# Mutating a minibinder against a DUF192 protein

The target is the DUF192 domain-containing protein from Mycoplasmopsis arginini.

Target sequence: MNITIGGKNIPGEYLTNPEDIQRGMMGRTSLDGCMVFKMSRGHHSFWMKNCLIPLDIVFVLNGRVTQIHRDCPPPDVHRMNPPRYTGIGDHVIEFEGGTCPDVKVGDKVGIYP

Starting minibinder: QFDLDELAKLDYSIIKKKDFKKILKQFKELGAEIQFYDEDGYSEDEDADIVEVKYNGFHYYKNKSEDDDTVNLTVVEDD

Predicted starting complex, target first:
């Protein structure tokens, strides 16, 4: 699968089932390209629990960027309640922190399963 | 007053915050289902970052824009 975002074509993994979505990037030490989460349309809350690298978290609704959380850090061992990264979407796209193209809210995203 | 039928024909628009407040008041008067979301989840704040409206077979999603004076509005036909 691949996406088009910021004038770039980026290959990725497409996650559609609940177990894969809940696991996400947990335990991974790198991400080549992106990870795409197929979600029910609506409000969603993501977190960095058990993630080992920083991530860019991008919410997409109807082929447009709705929210961008850049450089979300791995969990702080001194924080009991990890922060939530929220938005509205039908998809969420994760990139290794700092690697998401330079896009803004409202930009078009093509998602090709 | 805003023409909600014309608004539903646009799948995406950028509108002034003051105009969204008027649209929201119109939805409330029409009995639309309205949900507000802040970073902690459900909110009762009408100035919340995210607003979802369900009315007449359409879902309307408001989210923050880059400009402090506008918001983004996405309209999707209900399944």
């Amino acid at each position: 699968m691949n996406i088009t975002i910021g004038g770039k074509n980026i290959p990725g993994e497409y996650l559609t089932n609940p177990e894969d979505i809940q696991r996400g990037m947990m335990g991974r030490t790198s991400l080549d390209g992106c990870m795409v989460f197929k979600m029910s349309r609506g409000h969603h809350s993501f977190w960095m629990k058990n993630c080992l690298i920083p991530l860019d978290i991008v919410f997409v609704l109807n082929g447009r960027v709705t929210q961008i959380h850049r450089d979300c850090p791995p969990p702080d061992v001194h924080r009991m309640n990890p922060p939530r990264y929220t938005g509205i979407g039908d998809h969420v796209i994760e990139f290794e922190g700092g690697t998401c193209p330079d896009v803004k809210v409202g930009d078009k995203v093509g998602i090709y399963p | 007053q805003f023409d909600l039928d014309e608004l539903a024909k646009l799948d995406y628009s950028i509108i002034k915050k003051k105009d969204f407040k008027k649209i929201l008041k119109q939805f409330k008067e029409l009995g639309a289902e309205i949900q507000f979301y802040d970073e902690d989840g459900y909110s009762e704040d009408e100035d919340a970052d995210i607003v979802e409206v369900k009315y007449n077979g359409f879902h309307y999603y408001k989210n923050k824009s880059e400009d402090d004076d506008t918001v983004n509005l996405t309209v999707v036909e209900d399944d």

Every structure and binding outcome here comes from prediction rather than experiment.

## K16S, Y37W and N63T

What happens when two interface residues change along with a bystander? Binder Y37 rests on target H43, N63 lies against target T66 and I88 while hydrogen bonding to the T66 backbone, and K16 has no lasting contact.

The combination is computed to be unfavorable, so the starting design remains the current lead. The variant has no reliable placement on the target, and the cost cannot be assigned to any one mutation.

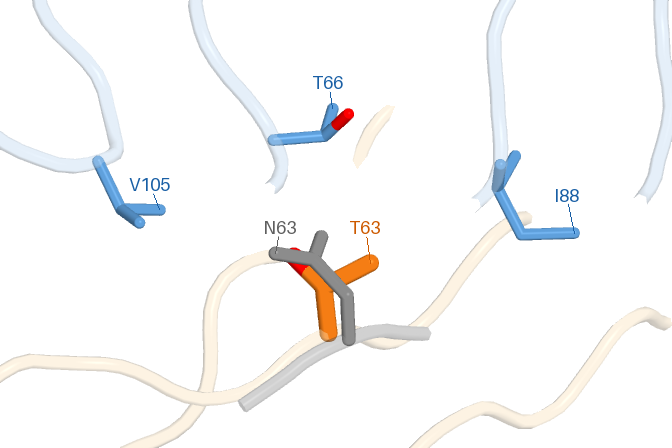
N63T beside target T66, I88 and V105, with the old side chain in gray, the new one in orange and target residues in blue. Dashes in these pictures mark polar contacts in a single prediction; the description keeps to bonds found in a majority of the models.

## Y37R and N72Y

Can arginine take over from the ring at binder position 37? Y37 leans on target H43, while N72, which becomes tyrosine, only grazes target V105.

This pair is computed to be strongly unfavorable and is dropped. No convincing complex emerges. A flexible, charged arginine may be a poor partner for the histidine ring, though extra bulk at 72 could also be responsible.

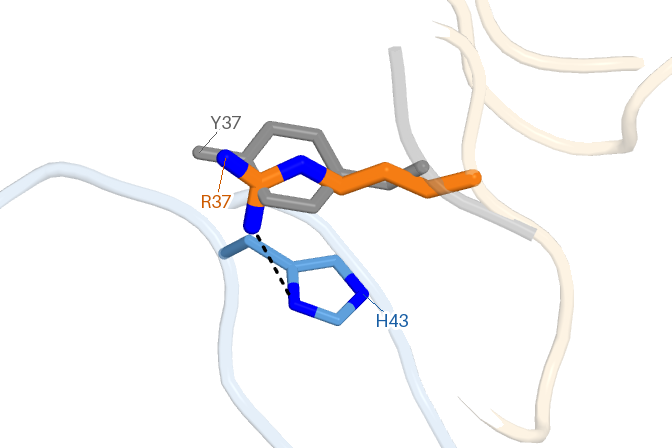
Y37R next to target H43.

## D11E and D78A

Do two peripheral aspartates matter? Both sit in binder loops, D11 brushing target N62 and D78 brushing target R41.

The change is computed to be about neutral, and the current lead stays. E11 and A78 make the same faint contacts, which suggests that neither position contributes much in this design.

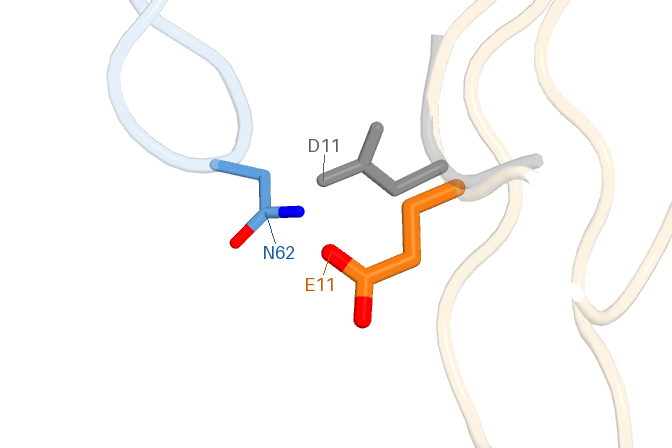
D11E near target N62.

## K64A and E77S

How about trimming two long, charged side chains? The binder's loop residue K64 just reaches target V105, and E77, on strand 5, just reaches target R41.

Shortening both is computed to be highly unfavorable, so neither mutation is kept. The binder's position becomes uncertain, an effect that such slight original contacts do not explain.

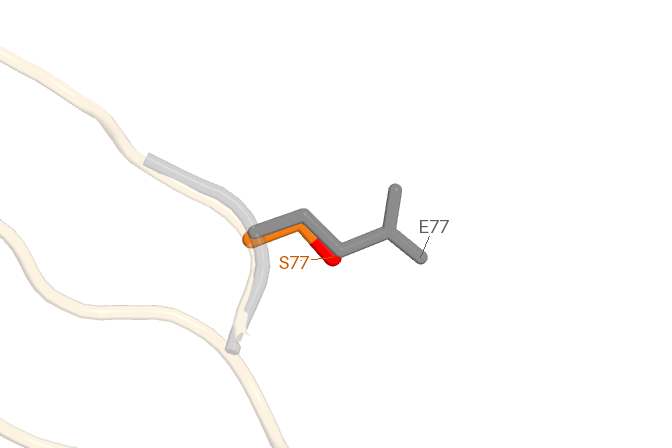
E77S, with the variant laid onto the earlier design's pose and no target residue close enough to draw.

## D11I and D38E

What if one loop aspartate turns hydrophobic and another grows longer? Binder D11 skims target N62, and D38 skims target H43.

The variant is computed to be very unfavorable and is set aside. It has no dependable binding mode, and the contacts offer no clear cause.

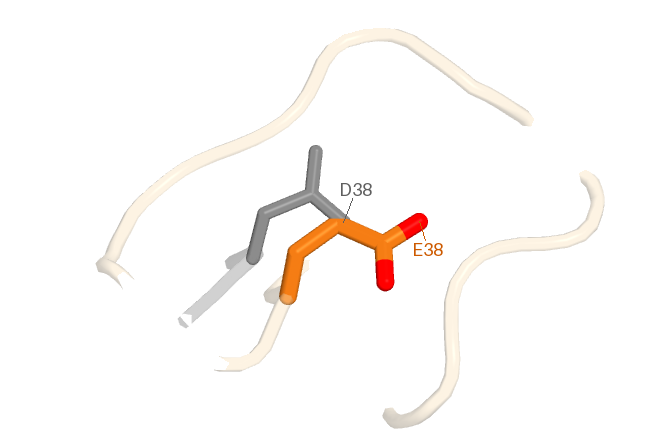
D38E, with no target residue close enough to draw.

## Y37W, I50E and N63T

How do Y37W and N63T fare alongside I50E? Binder I50, on strand 3, lies against target G87 and I88. Y37 contacts target H43, and N63 contacts target T66 and I88, with a hydrogen bond to the T66 backbone.

Together they are computed to be favorable, and all three enter the current lead. W37 spans target H43 and I88. E50 keeps isoleucine's contacts and adds a hydrogen bond to the I88 backbone, while T63 stays against T66 and I88 without asparagine's bond.

The larger ring probably covers more surface, and glutamate can pair with an exposed strand backbone as isoleucine's side chain cannot. The first variant shared two of these mutations, so the difference lies in adding I50E, keeping K16, or both.

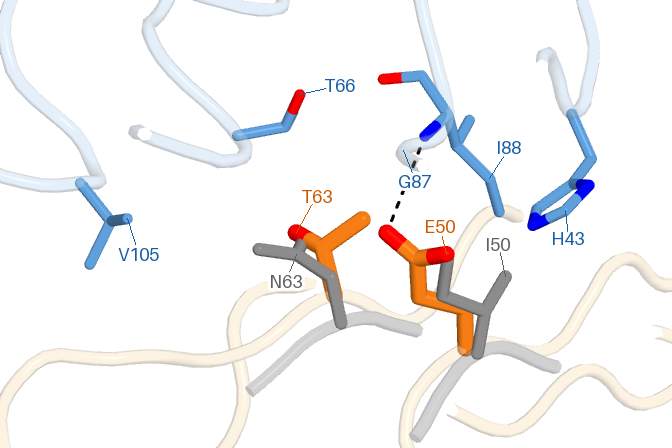
I50E and N63T with target H43, T66, G87, I88 and V105.

## K22E and H59T

Does the binder need its histidine at 59? On strand 4, H59 hydrogen bonds to target R41. K22, in helix 2, makes no regular contact.

These mutations are computed to be favorable, and both carry forward. T59 only grazes target R41, and E22 stays clear of the interface. The histidine's bond appears dispensable, but the contacts do not account for the gain.

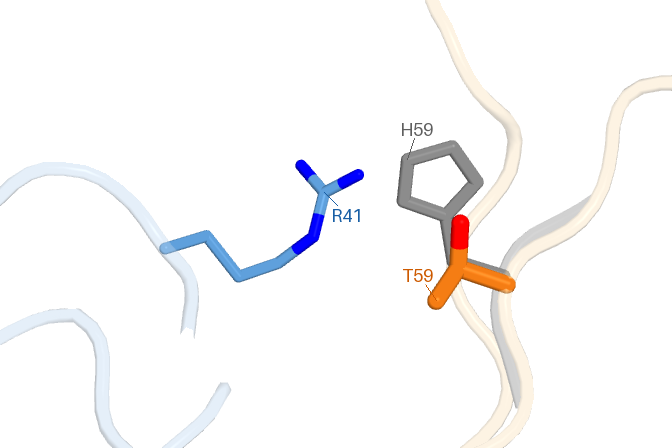
H59T beside target R41.

## D69E and N72L

What does a hydrophobic side chain do near target V105? Binder N72, on strand 5, lightly touches V105 and G106, while D69, in a loop, has no stable contact.

The result is computed to be markedly unfavorable, leaving the current lead in place. L72 does settle against target V105, and E69 remains uninvolved. Binder Y12 gains contact with target T66 and hydrogen bonds to the target backbone at L61 and R64. However, binder E50 loses its bond to target I88, T63 leaves target T66, and E66 leaves target K104. The new contacts seem to come at the expense of more useful ones.

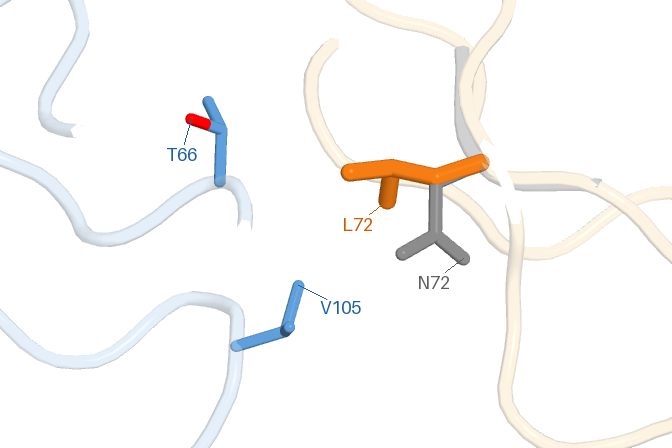
N72L with target T66 and V105, the old binder laid onto the new pose.

## Y12W and Y61F

Can other aromatic rings replace two tyrosines? Binder Y12, on strand 1, rests on target R64. Y61, on strand 4, nestles against target R41, L61 and I88 and hydrogen bonds to R41.

The swaps are computed to be unfavorable and are not retained. Both new rings preserve the packing, but F61 has no hydroxyl and the bond to target R41 disappears. That is a plausible cause, although W12 may contribute.

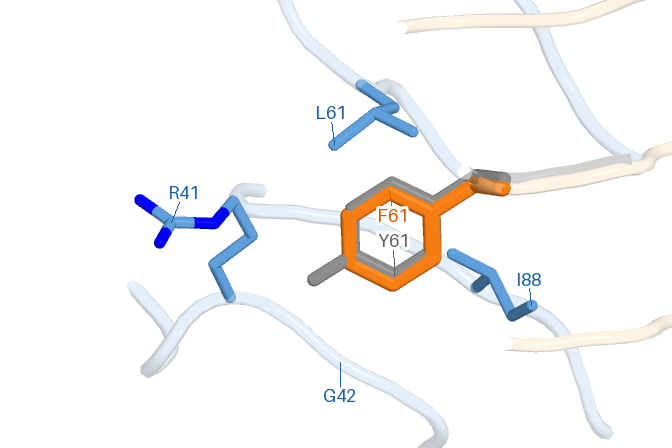
Y61F among target R41, G42, L61 and I88.

## Y12T, E50F and T74I

What follows from changing three strands at once? Binder Y12 contacts target R64, and T74 contacts target L61. E50 lies on target G87 and I88, bonded to the I88 backbone.

This set is computed to be strongly unfavorable and is discarded. The complex cannot be placed with confidence. Threonine offers arginine no flat face, and phenylalanine cannot make glutamate's hydrogen bond, so either could matter, as could I74.

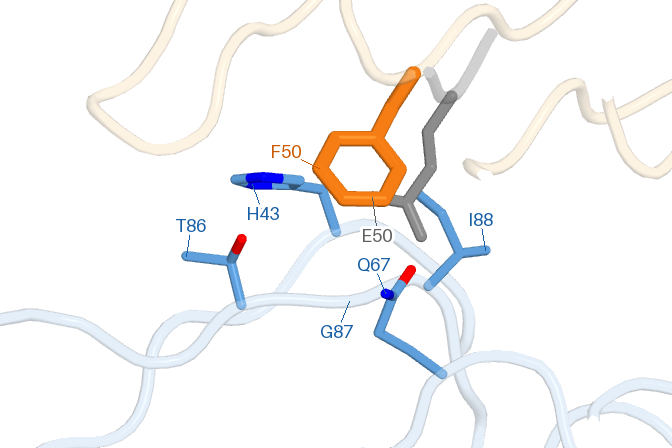
E50F with target H43, Q67, T86, G87 and I88.

## Y61G and K62M

What if position 61 has no side chain? Binder Y61 bridges target R41, L61 and I88, with its bond to R41, while neighboring K62 barely reaches I88.

The pair is computed to be heavily unfavorable, and the current lead stands. No clear pose is predicted. Glycine removes both ring and hydroxyl and tends to loosen a strand, making it the likelier culprit, though K62M is not tested separately.

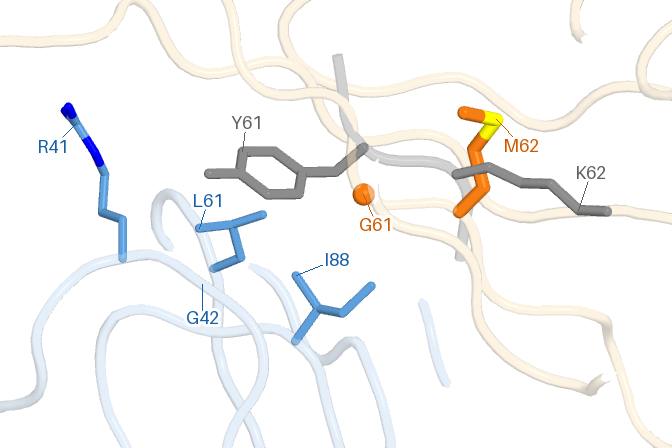
Y61G and K62M near target R41, G42, L61 and I88.

## D11P and F36L

Can residues outside the interface change the prediction? In the current lead, neither binder D11, in a loop, nor F36, on strand 2, keeps contact with the target.

Changing both is computed to be favorable, and this variant becomes the current lead. P11 and L36 make no sustained contact either. Proline might stiffen the loop just before Y12, or leucine might suit the binder's fold, but the contacts provide no explanation.

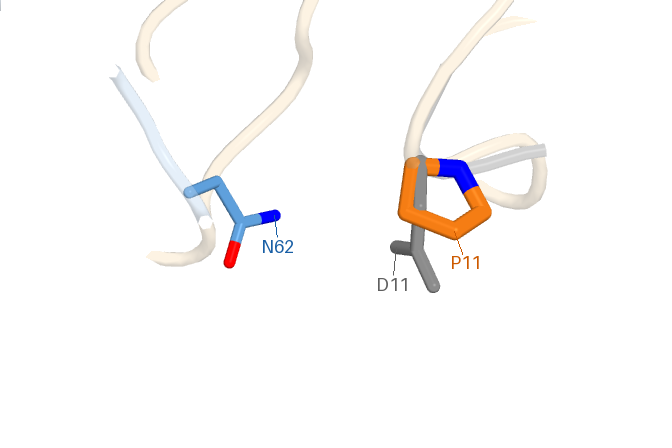
D11P near target N62.

## Y12V, E52H and K64M

How does the binder take a smaller residue at 12 and two fewer charges? Its Y12 lies on target R64, E52 grazes target G42, and K64 grazes target T66, Q67 and V105.

The trio is computed to be very unfavorable and goes no further. The binder adopts a different pose, with V12 on target T66, H52 on target H43 and the M64 backbone hydrogen bonded to target Q67. Losing the ring against R64 may permit the shift, but all three mutations are candidates.

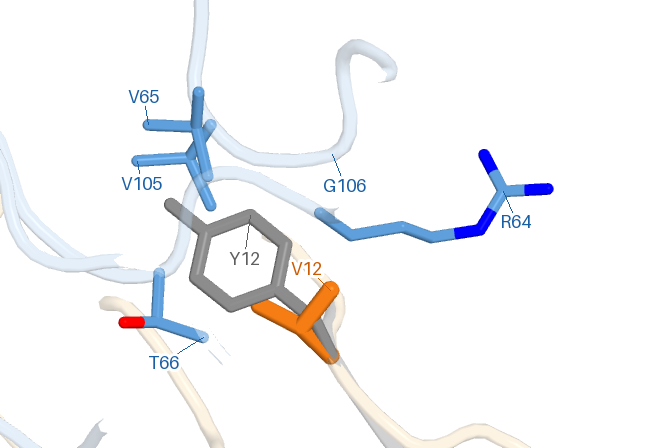
Y12V with target R64, V65, T66, V105 and G106, the old binder laid onto the new pose.

## W37Y and T63N

What happens when two positions revert to their starting residues? Binder W37 covers target H43 and I88, and T63 sits against target T66 and I88.

The reversal is computed to be unfavorable, so W37 and T63 stay. Y37 touches only target H43. N63 packs against target T66 and recovers its backbone bond there, and binder E66 gains a bond to the target V105 backbone. Both reverted residues lose I88, which suggests that covering this hydrophobic side chain is worth more than those hydrogen bonds.

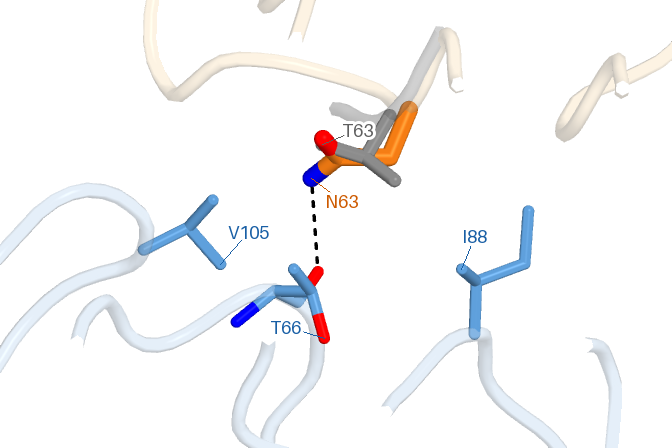
T63N beside target T66, I88 and V105.

## Y12F, E50D and E66L

How much do three polar groups contribute? Binder Y12 contacts target R64, and E50 contacts target G87 and I88, bonding to the I88 backbone. In a loop, E66 lies along target K104 and forms a salt bridge with it.

The variant is computed to be roughly neutral, and the current lead is kept. F12 still meets target R64, D50 retains only its packing on I88, and L66 rests on K104 without a charge pair. Binder K64 now presses against target V105. The lost polar interactions may be modest, or offset by hydrophobic contact.

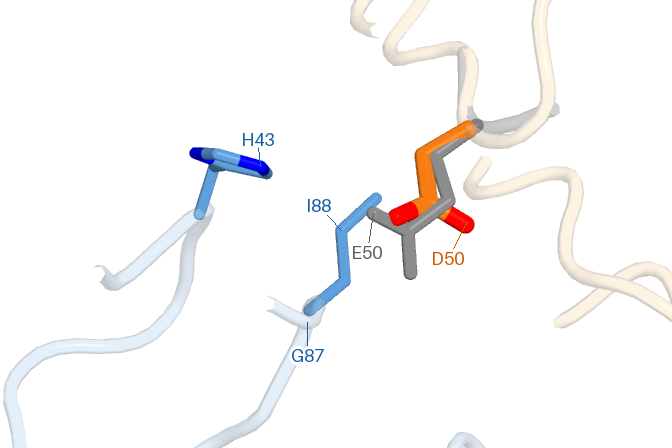
E50D with target H43, G87 and I88.

## Y61L and S65V

Is a nonaromatic hydrophobe enough at 61? Binder Y61 provides the ring against target R41, L61 and I88 and the bond to R41. S65, in a loop, brushes target V105.

These substitutions are computed to be sharply unfavorable and are left behind. The prediction finds no trustworthy arrangement. Leucine lacks both the flat face and the hydroxyl that probably suit arginine, although V65 could also disturb its loop.

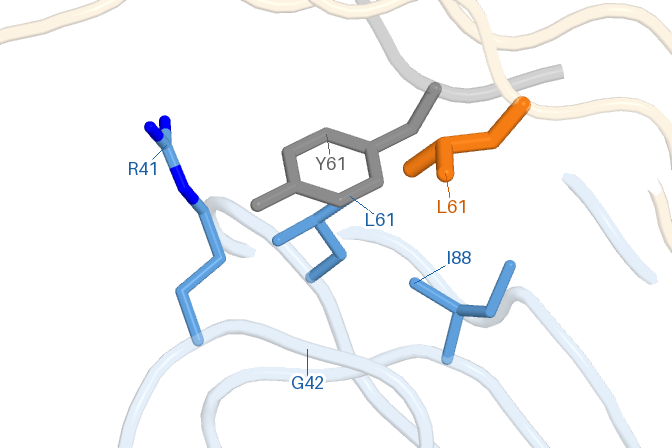
Y61L among target R41, G42, L61 and I88.

## Y12W, E52K and K64Q

How does tryptophan at 12 fare with Y61 intact? Binder Y12 leans on target R64. E52 only skims target G42, as K64 does target T66, Q67 and V105.

This combination is computed to be strongly unfavorable, so none of it is adopted. W12 keeps target R64, Q64 packs against target V105, and K52 has no persistent contact. These contacts do not explain so large a drop. The charge changes may matter, and W12 remains a suspect.

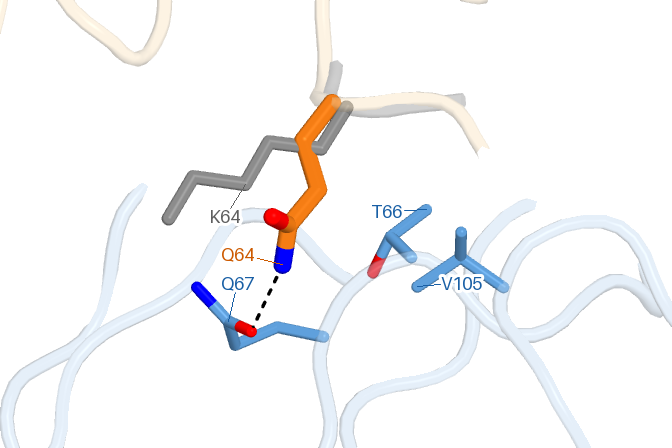
K64Q with target T66, Q67 and V105.

## Y12S, Y61Q and D78E

Can polar side chains stand in for both tyrosines? Binder Y12 rests on target R64, and Y61 lies against target R41, L61 and I88, bonded to R41. In the current lead, D78 also forms a salt bridge with R41.

The set is computed to be highly unfavorable and is dropped. No binding mode is well supported. Glutamate preserves the charge at 78, so losing the two rings seems the more probable cause.

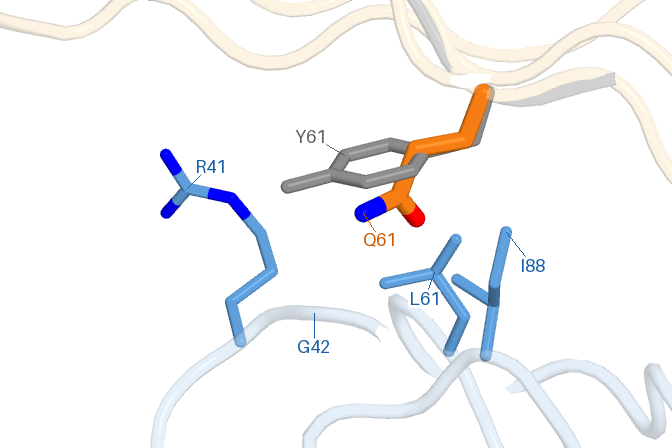
Y61Q with target R41, G42, L61 and I88, the variant laid onto the earlier design's pose.

## E50P, Y61R and E66D

What do proline, arginine and a shorter acid do at the interface? Binder E50 lies on target G87 and I88 with its backbone bond, Y61 engages target R41, L61 and I88, and E66 pairs with target K104.

The three are computed to be very unfavorable, and the current lead is unchanged. The binder's placement is unresolved. Its new arginine could repel target R41, and proline could distort strand 3, though their effects cannot be separated from that of D66.

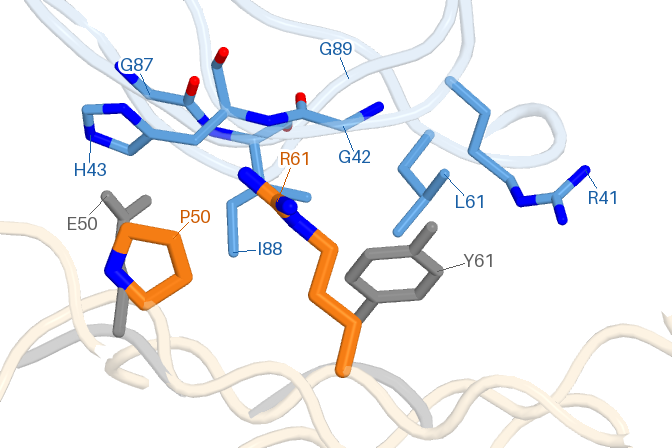
Y61R and E50P with target R41, G42, H43, L61, G87, I88 and G89, the variant laid onto the earlier design's pose.

## The best design overall

The best design carries D11P, K22E, F36L, Y37W, I50E, H59T and N63T. It is computed to be far more favorable than the start, with a confidently predicted interface.

Final sequence: QFDLDELAKLPYSIIKKKDFKEILKQFKELGAEIQLWDEDGYSEDEDADEVEVKYNGFTYYKTKSEDDDTVNLTVVEDD

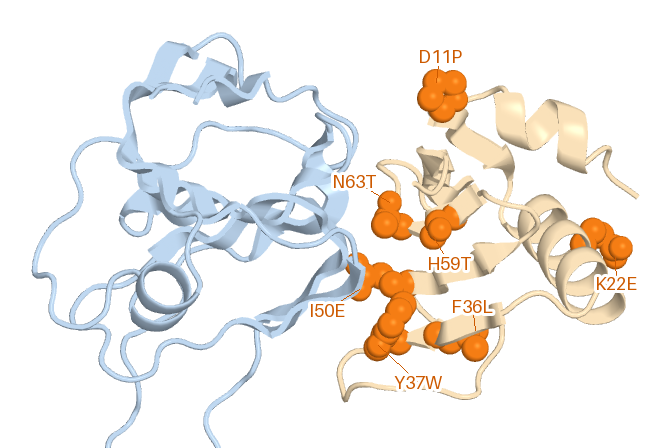
The final complex, with the target in pale blue, the binder in pale orange and side chains that differ from the start as orange spheres.

## What this target wants

The predictions favor a binder whose strands surround target I88 and engage target R41. Tyrosine suits binder position 61, with its ring against target R41, L61 and I88 and its hydroxyl bonded to R41. Every variant replacing it fares worse, though each carries other mutations. Binder W37 and T63 are favored as a pair, probably because they add cover on I88 while contacting target H43 and T66, respectively.

At binder position 12, the predictions favor a tyrosine or phenylalanine ring against target R64. Binder E50 reaches the target I88 backbone and E66 pairs with target K104, but a variant with D50 and L66 scores about as well, so neither bond appears essential. Binder T74 against target L61, and V76 and D78 against target R41, complete the modelled interface, with little evidence on which side chains are best there.

The predictions argue against small or nonaromatic residues at binder positions 12 and 61, and against trading established contacts for new ones near target V105. They also favor leaving binder E52, K64 and N72 alone: despite their light contacts, every combination that alters them is computed to be strongly unfavorable.